# Fitting an antibody to an acidic, loop-rich site

How do you grip a surface made mostly of loops, where carboxylates and exposed backbone surround only small nonpolar patches? Polar groups give up water when they are buried and need well-placed partners in return, while prolines and aliphatic side chains offer limited room for packing. That is the problem posed by this site on a Streptomyces phosphopantetheine-binding protein.

Target sequence: MLSTTPNDELTDRVWPDRFEHIIRKYVPLLPKDKDLPPEAALADLGLDSLGIVSLIIDLEDAFDFAIPDESLTAQTFSTPAGLWAELSSIIDKDGCSPRGETSHGV

Starting antibody Fv: VH: EVKLVESGGGLVKPGGSLKLSCAASGFSISWYQMSWVRQTPEKRLEWVATIGLKKGKIYSLDSVKGRFTFFRDNARNTLYLQMSSLRSEDTAMYFCSRLSVRDYDHYWGQGTLVTVSS VL: DVLMTQTPLSLPVGLGDQASISCRSSQSLLYSNGINYLEWYLQKPGQSPKLLIYKASNRASGVPDRFSGSGSGTDFTLKISRVEAEDLGVYYCFQMAYNPQTFGGGTKLEIK

Predicted starting complex, target first:
């Protein structure tokens, strides 16, 4: 049973890859070689009000839903974890699954 | 401010049991892999375990499998390490740590001392 | 297990000197995604370890630019261009490419 095995936790994520790829378009201050921190302030990573508008459009397109107006708050877009939690809640209520079964949630 | 505080260390006899806690603040442990690392009296650092992101994913040294049980309590934002069948070679300062690849600001607690001696 | 061999075990220096610490792994730390999962830590007396370098060459937040990491695969080096008193302590390399994750034996940086 003793073995040296690759560390799977180096690439495991709490949100789908497509969510992260979309976010990265709107956080230009995040280095390409650093993972997106779940609790970082998106504003500190360069997300501004115009970026939020484009981010909403891209997320709605990628996950094939409409984000309710009540979810469009400053709190919702403060951190990646908070944003993903809100989107997951919307997806679960509508019974929709994220497209491209390449990811998993925690 | 991110903070990790270990507790529950002490002096036990070989074959004894001890439960360590790691209370986290300033972040939610549910988003991060969390690890236990120990430092022996000879100052060697030894990774003991990683508690992964997926439920039930625990990676640990073979030498502690069957003796150490690791778990999260997300509601209390606390990690636990239940140790049993302790051996003298388990004597160490036990640290909990956030060795996450998410932000590479790794955090370590101050440690809690476990001494296993007759 | 991946064996991590650090040299030297003790490194006496004068303040302002350059310092260089070597870490060699028994297996390549170049993970399948092209990243070397090799880290450097400093442990000062009475403190827990603190991350200096991740992914072989990236400085952690708040780490001065006099620290630099280099290397790939099995051979890695930590350099300190101008040693300051706050740099004294024990340096450890650490690999997390494989389980069990493993540390080097440590290098004590001390005043000569």
């Amino acid at each position: 049973m003793l073995s040296t095995t690759p560390n799977d936790e180096l690439t495991d994520r709490v949100w789908p890859d497509r969510f992260e790829h979309i976010i990265r378009k709107y956080v230009p201050l995040l280095p390409k070689d650093k993972d997106l921190p779940p609790e970082a302030a998106l504003a500190d990573l360069g997300l501004d009000s115009l970026g939020i508008v484009s981010l909403i459009i891209d997320l709605e397109d990628a996950f094939d839903f409409a984000i309710p107006d009540e979810s469009l708050t400053a709190q919702t877009f403060s951190t990646p974890a908070g944003l993903w939690a809100e989107l997951s809640s919307i997806i679960d209520k509508d019974g929709c699954s994220p497209r491209g079964e390449t990811s998993h949630g925690v | 401010e991110v903070k990790l505080v270990e507790s529950g260390g002490g002096l036990v006899k070989p074959g004894g049991s001890l439960k360590l806690s790691c209370a986290a603040s300033g972040f939610s442990i549910s988003w991060y892999q969390m690890s236990w690392v120990r430092q022996t009296p000879e100052k060697r650092l030894e990774w003991v375990a990683t508690i992964g992101l997926k439920k039930g994913k625990i990676y640990s040294l073979d030498s502690v499998k069957g003796r150490f049980t690791f778990f999260r309590d997300n509601a209390r934002n606390t990690l636990y390490l239940q140790m049993s069948s302790l051996r003298s070679e388990d004597t160490a300062m036990y640290f909990c740590s956030r060795l996450s690849v998410r932000d590479y600001d790794h955090y370590w607690g101050q440690g809690t001392l476990v001494t296993v001696s007759s | 297990d991946v064996l991590m061999t650090q040299t030297p075990l003790s490194l006496p220096v004068g303040l302002g000197d350059q310092a260089s610490i070597s870490c060699r792994s028994s297996q390549s730390l170049l993970y399948s995604n092209g990243i070397n999962y090799l880290e450097w830590y400093l442990q000062k007396p009475g403190q827990s370890p603190k991350l200096l370098i991740y992914k072989a060459s990236n400085r952690a937040s708040g780490v001065p630019d006099r620290f630099s990491g280099s290397g790939s695969g099995t051979d890695f080096t930590l350099k300190i261009s101008r040693v300051e008193a706050e740099d004294l302590g024990v340096y450890y390399c650490f690999q997390m490419a494989y389980n069990p994750q493993t540390f080097g034996g440590g290098t004590k940086l001390e005043i000569k």

All structures here are modelled, and every effect on binding comes from a calculation on the interface rather than an experiment. Numbering runs sequentially along each chain. Antibody residues are labelled heavy or light, and unlabelled residues belong to the target. Each step mutates the best design so far, called the reference.

## CDR-H3 and its neighbours

Step 1 is heavy Tyr32→Ile + heavy Arg102→Lys + light Met96→Thr. Both heavy residues rest against Pro38, and the arginine also hydrogen-bonds to the Asp12 backbone. Light Met96 touches Leu10 and makes a backbone hydrogen bond to Asn7. Predicted affinity turns out lower, and the variant has no reliable modelled pose. Lysine keeps the charge but lacks arginine's broad hydrogen-bonding head, and the other replacements are smaller, so any of them could be responsible.

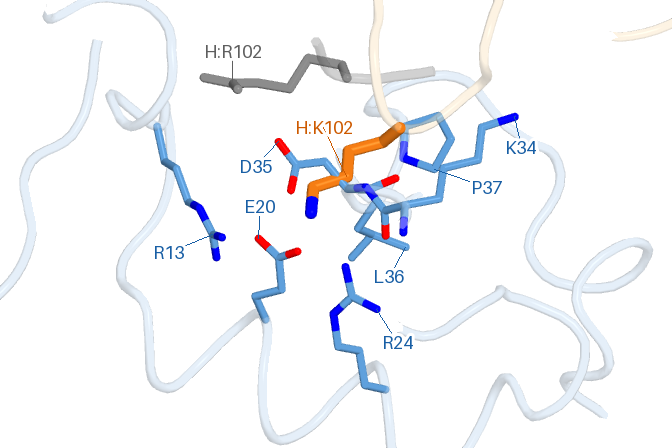
Heavy Arg102→Lys overlaid on the reference pose near Arg13 and Lys34 to Pro37, with the old side chain gray, the new one orange and target residues blue. The close-ups each come from a single predicted structure, whose polar contacts are dashed; only those that persist from model to model count as bonds in the text.

## The light chain and the target's N-terminal stretch

Step 2 tries light Tyr98→Leu + light Pro100→Ile. The tyrosine lies along Thr4, Thr5 and Pro6, while the proline just grazes Ser3. Against the reference, this variant is expected to bind more weakly. Its placement is uncertain, but losing a flat ring and a backbone-restraining proline could plausibly unsettle CDR-L3.

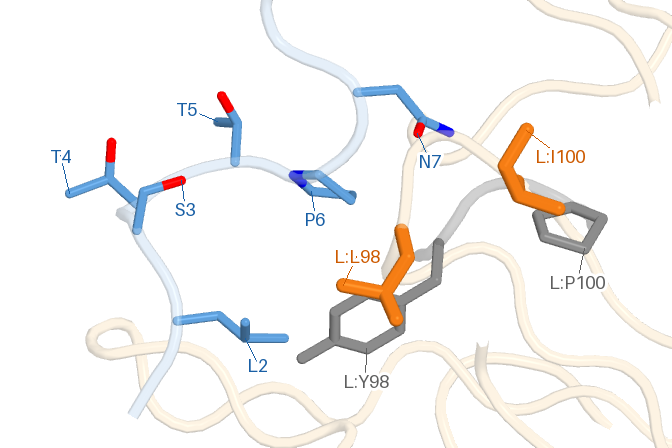
Light Tyr98→Leu + light Pro100→Ile beside target residues Leu2 to Asn7.

Step 3 combines light Ala97→Leu + light Tyr98→Glu. The alanine pairs backbone to backbone with Asn7, next to the tyrosine's contact with Thr4 to Pro6. Predicted affinity goes down, again without a trustworthy pose. Glutamate seems a poor substitute for a ring beside an already acidic target, and leucine may crowd the backbone pairing.

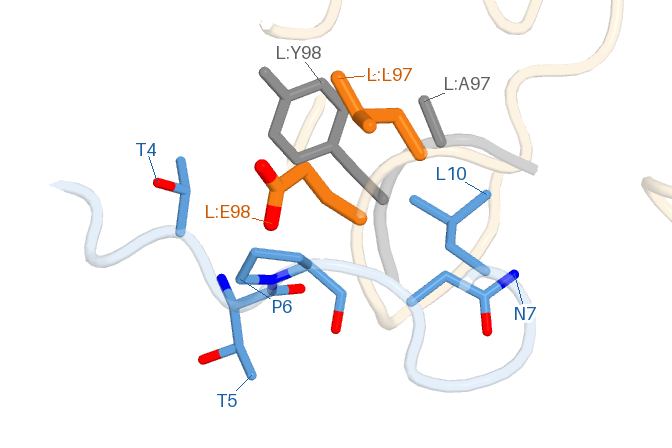
Light Ala97→Leu + light Tyr98→Glu with Thr4 to Asn7 and Leu10.

Step 4 makes heavy Lys54→Gly + light Tyr98→Ile + light Pro100→Tyr. The lysine only brushes Asp12, and the light residues are the pair covering Ser3 to Pro6. Modelled binding weakens, and no dependable complex emerges. Moving the aromatic ring along CDR-L3 apparently does not compensate, though the loss of a positive charge in CDR-H2 may also count.

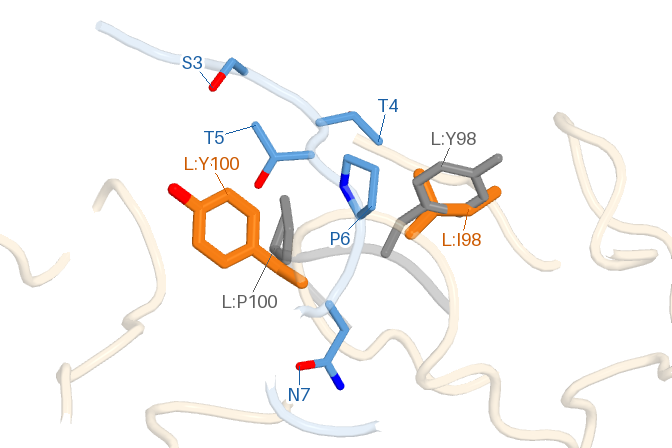
Light Tyr98→Ile + light Pro100→Tyr overlaid on the reference pose beside Ser3 to Asn7.

Step 5 is light Tyr31→Trp + light Lys55→Tyr + light Tyr98→Phe. Light Tyr31 contacts Pro6 and Leu10 and hydrogen-bonds to the Asn7 backbone. Light Lys55 bonds to the Asp33 backbone, and light Tyr98 still covers Thr4 to Pro6. Computed affinity comes out lower, with the docking unresolved. Phenylalanine is a mild change, but tryptophan cannot reproduce the hydroxyl geometry of light Tyr31, so this step cannot tell us whether a plain ring suffices at light 98.

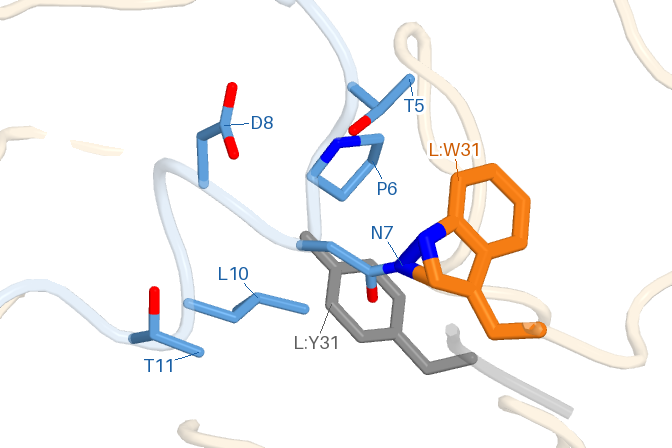
Light Tyr31→Trp next to Thr5 to Asp8, Leu10 and Thr11.

## The heavy-chain loops around Leu10, Val14 and Glu39

Step 6 pairs heavy Phe27→Leu + heavy Val101→Ile. The phenylalanine has only a glancing contact with Glu39, and the valine sits against Leu10. The variant is predicted to bind less well than the reference, and there is no credible pose to inspect. Isoleucine may be too large for its spot, or the phenylalanine may support the shape of CDR-H1, as it often does in antibodies.

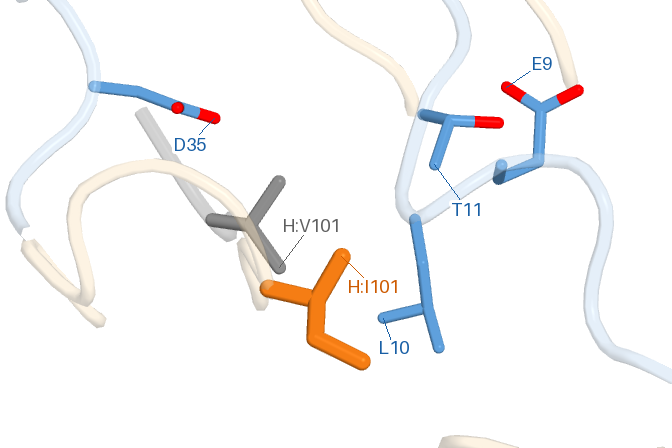
Heavy Val101→Ile overlaid on the reference pose near Glu9, Leu10, Thr11 and Asp35.

Step 7 brings heavy Trp31→Tyr + heavy Leu53→Val + heavy Ser100→Thr. The tryptophan spans Val14, Pro38, Glu39 and Ala81. The leucine touches Val14 and makes a backbone hydrogen bond to Glu9, while the serine has no consistent contact. Predicted affinity goes up, and this becomes the reference.

Heavy Tyr31 keeps the tryptophan's contacts except Val14. Heavy Val53 retains its hydrogen bond and now lies against Asp12, Arg13 and Val14, while heavy Thr100 still has no steady partner. Elsewhere, heavy Tyr32 gains a hydrogen bond to Glu39, heavy Asp103 shifts its bond from Lys34 to the Asp35 backbone, and light Lys55 lets go of Asp33. Smaller side chains may let the heavy loops settle closer, but the credit belongs to the set.

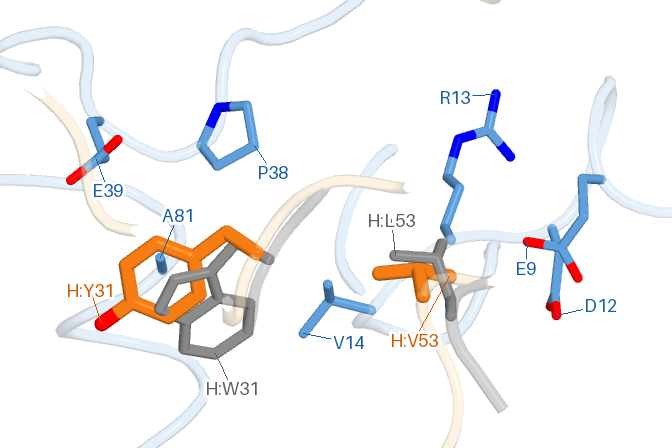
Heavy Trp31→Tyr + heavy Leu53→Val among Glu9, Asp12 to Val14, Pro38, Glu39 and Ala81.

Step 8 tests heavy Tyr31→Glu + heavy Tyr32→Ile + light Asn99→Gln. Both tyrosines cover Pro38 and Glu39, with heavy Tyr31 also reaching Ala81 and heavy Tyr32 hydrogen-bonding to Glu39. The asparagine touches Asn7 and pairs with the Thr5 backbone. Expected binding drops sharply, and the model cannot place the antibody with confidence. Stripping both rings from Pro38 while putting a carboxylate near Glu39 is a likely cause.

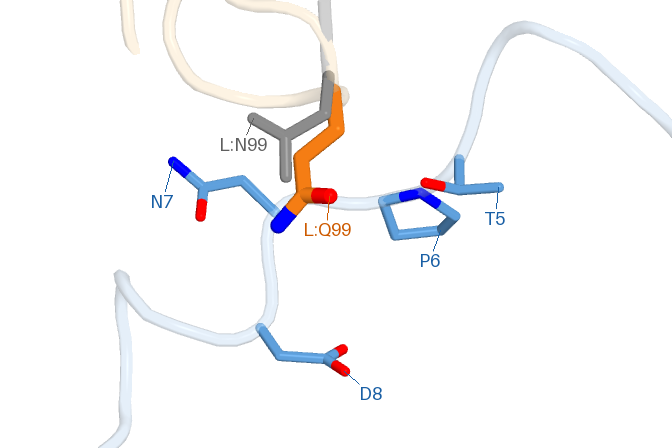
Light Asn99→Gln overlaid on the reference pose beside Thr5 to Asp8.

Step 9 is heavy Ser28→Asp + heavy Ser30→Gln. Heavy Ser28 hydrogen-bonds to Glu39 through its backbone, and heavy Ser30 has no lasting contact. Predicted affinity turns out higher, so both mutations enter the reference. Aspartate keeps the backbone bond, glutamine just reaches Val14, and heavy Tyr31 now packs against Val14 too. That extra packing may explain the gain, since an aspartate near Glu39 has no obvious advantage.

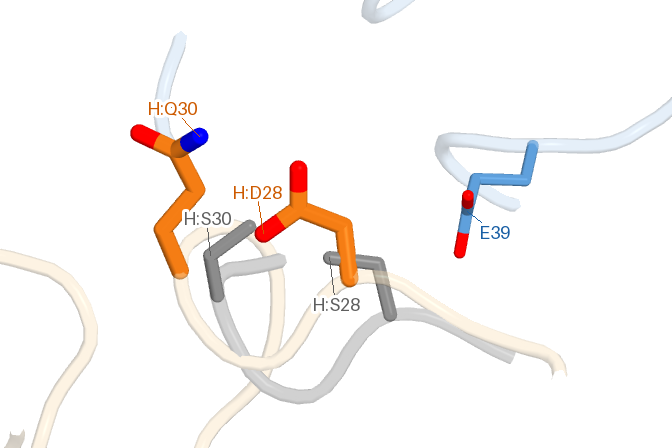
Heavy Ser28→Asp + heavy Ser30→Gln shown with Glu39.

Step 10 applies heavy Asp28→Ser + heavy Gly56→Asn + light Tyr37→Leu. The aspartate holds the backbone bond to Glu39, the glycine makes no regular contact, and the tyrosine touches Leu10. The variant is computed to bind more tightly than the reference and replaces it.

The restored serine adds a side-chain hydrogen bond to Glu39, which a carboxylate is poorly suited to donate. Neither heavy Asn56 nor light Leu37 contacts the target consistently. Heavy Gln33 trades its bond to the Glu9 backbone for bonds to Asp8 and Asp12, while heavy Tyr32 releases Glu39. Better pairing with the target's carboxylates is a reasonable explanation, although no mutation is isolated.

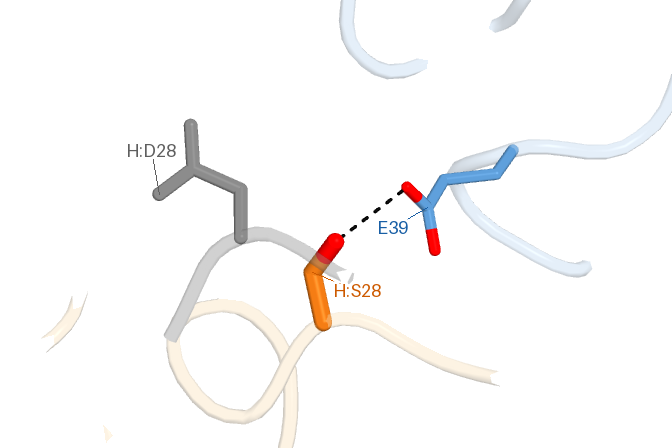
Heavy Asp28→Ser beside Glu39.

## Both chains along Asn7 to Val14 and the Asp35 loop

Step 11 combines heavy Tyr31→Asn + light Met96→Gln + light Ala97→Met. The tyrosine bridges Val14, Pro38, Glu39 and Ala81, and both light residues use their backbones to hold Asn7. Predicted affinity falls steeply, leaving no convincing pose. Asparagine is probably too small and polar to cover the tyrosine's patch, and the CDR-L3 changes could also disturb the grip on Asn7.

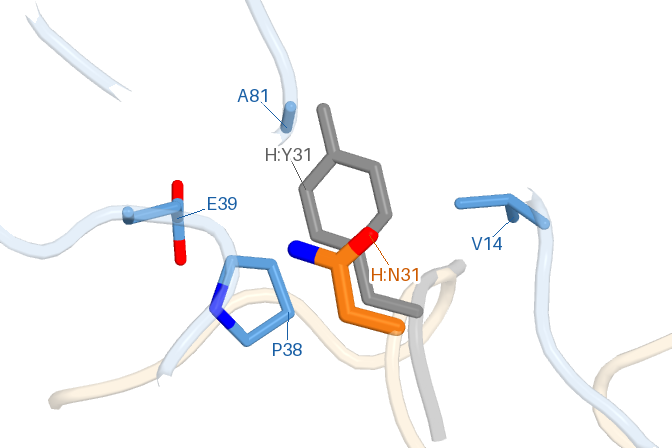
Heavy Tyr31→Asn overlaid on the reference pose with Val14, Pro38, Glu39 and Ala81.

Step 12 makes heavy Ser28→Asp + heavy Val101→Thr + light Asn99→Ser. The serine bonds to Glu39 through both backbone and side chain. The valine packs against Glu9 and Leu10 and makes a backbone bond to Glu9, and the asparagine pairs with the Thr5 backbone. Modelled binding is much weaker.

Light Ser99 preserves its pairing, but heavy Asp28 keeps only the backbone bond and heavy Thr101 only the Leu10 contact. Heavy Gln33 also loses its bond to Asp8 and its packing on Glu9 and Asp12. Since heavy Asp28 was tolerated in step 9, the looser hold around Glu9 may matter more.

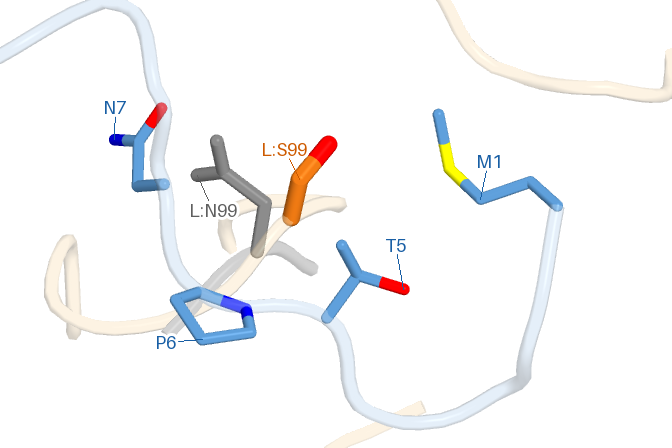
Light Asn99→Ser near Met1 and Thr5 to Asn7.

Step 13 tries heavy Val53→Leu + light Asn33→Tyr. The valine lies along Asp12 to Val14, now with its backbone bond going to Asp12, and the asparagine skims Leu10. Computed affinity ends up far lower. Leucine keeps the same contacts and tyrosine finds no stable partner, so the mutated positions explain little. Elsewhere, heavy Gln33 loses its bond to Asp8 and heavy Tyr59 its packing there, which suggests a small shift across the interface.

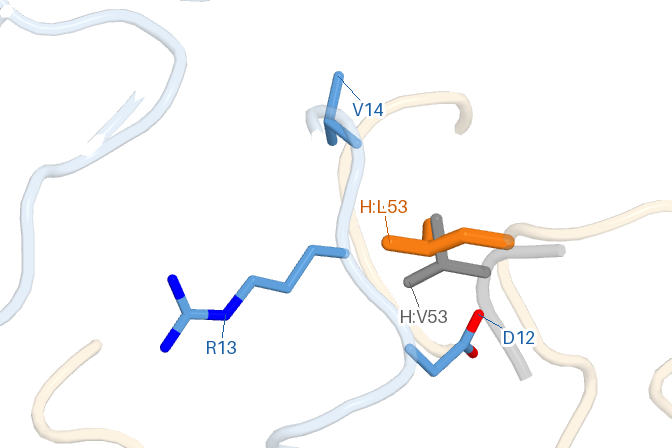
Heavy Val53→Leu against Asp12, Arg13 and Val14.

Step 14 is heavy Ser28→Ala + heavy Gly52→Leu. The serine's backbone and hydroxyl both engage Glu39, and the glycine scarcely meets Asp12. Relative to the reference, predicted binding is far weaker.

Alanine retains just the backbone bond, and leucine now presses on Asp12. Heavy Gln33 and heavy Tyr59 lose the same Asp8 contacts as before, and heavy Arg102 loses a salt bridge to Glu9. The added bulk may displace this acidic stretch. Heavy Tyr32 regains its bond to Glu39, as it also does in steps 12 and 13, evidently without making up the loss.

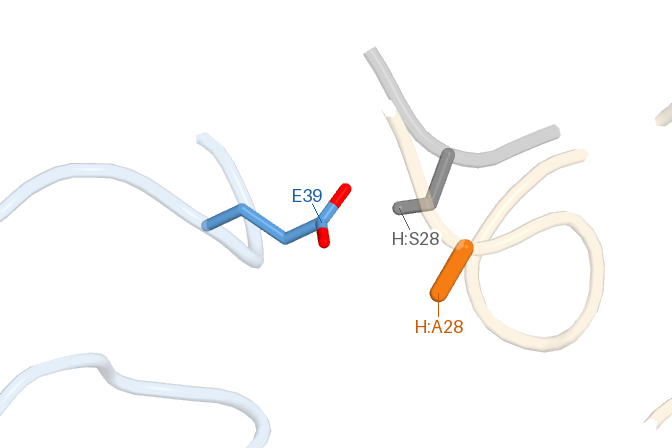
Heavy Ser28→Ala next to Glu39.

Step 15 pairs heavy Tyr32→Asn + heavy Asp103→Ile. The tyrosine rests on Pro38. The aspartate touches Lys34 and Asp35 and hydrogen-bonds to the Asp35 backbone, despite the nearby like charge. Predicted affinity goes down a long way, and the binding mode is left undetermined. Any relief of repulsion is presumably outweighed by losing that hydrogen bond, the ring on Pro38, or both.

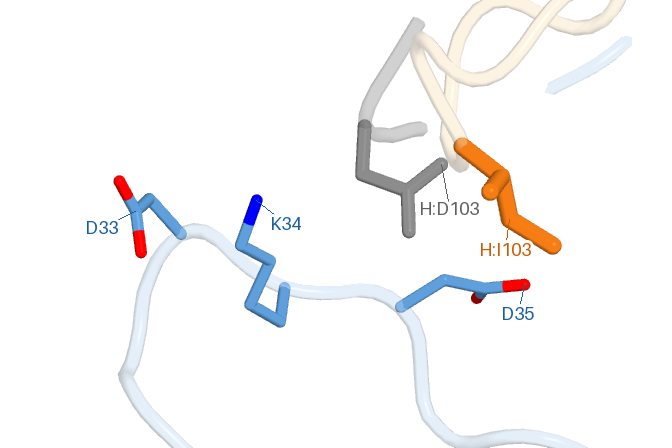
Heavy Asp103→Ile overlaid on the reference pose beside Asp33, Lys34 and Asp35.

## What this target wants from a binder

The best design is the one from step 10. It carries heavy Ser30→Gln + heavy Trp31→Tyr + heavy Leu53→Val + heavy Gly56→Asn + heavy Ser100→Thr + light Tyr37→Leu, with heavy 28 back to serine. Its predicted binding is far better than the starting antibody's, though the modelled interface is only moderately certain.

Final antibody Fv: VH: EVKLVESGGGLVKPGGSLKLSCAASGFSIQYYQMSWVRQTPEKRLEWVATIGVKKNKIYSLDSVKGRFTFFRDNARNTLYLQMSSLRSEDTAMYFCSRLTVRDYDHYWGQGTLVTVSS VL: DVLMTQTPLSLPVGLGDQASISCRSSQSLLYSNGINLLEWYLQKPGQSPKLLIYKASNRASGVPDRFSGSGSGTDFTLKISRVEAEDLGVYYCFQMAYNPQTFGGGTKLEIK

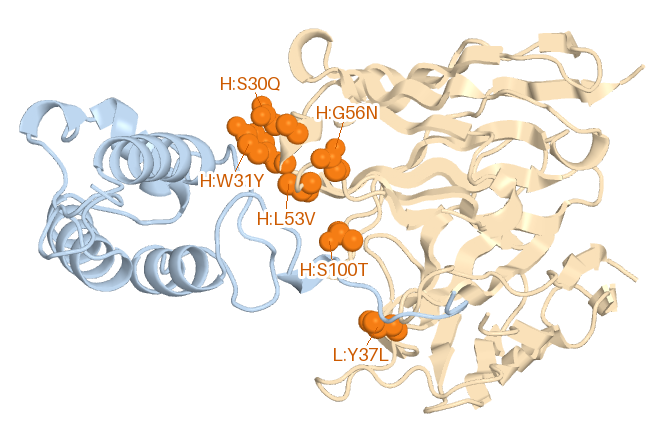
The whole final complex, with the target pale blue, the antibody pale orange and side chains that differ from the start as orange spheres.

The predictions favor hydrogen-bond donors facing the target's carboxylates. Heavy Gln33 and heavy Tyr59 meet Asp8, with the glutamine also reaching Asp12. Heavy Thr100 and heavy Arg102 engage Glu9 in the final model, and heavy Ser28 serves Glu39. Nearby, they favor compact side chains, with glycine at heavy 52 and valine at heavy 53 and 101.

They also favor aromatic rings over the prolines: heavy Tyr31 and heavy Tyr32 on Pro38, and light Tyr98 on Pro6. Light residues 96, 97 and 99 hold Thr5 and Asn7 through their backbones, so the shape of CDR-L3 probably matters as much as its side chains. Light Tyr31 adds a bond to the Asn7 backbone, as heavy Asp103 does to that of Asp35.

The changes to avoid, on these predictions, are replacing those rings with polar or aliphatic residues, crowding Asp8 to Asp12, and giving up hydrogen bonds for nonpolar bulk. Every step changes several residues at once, so these preferences are inferred from combinations.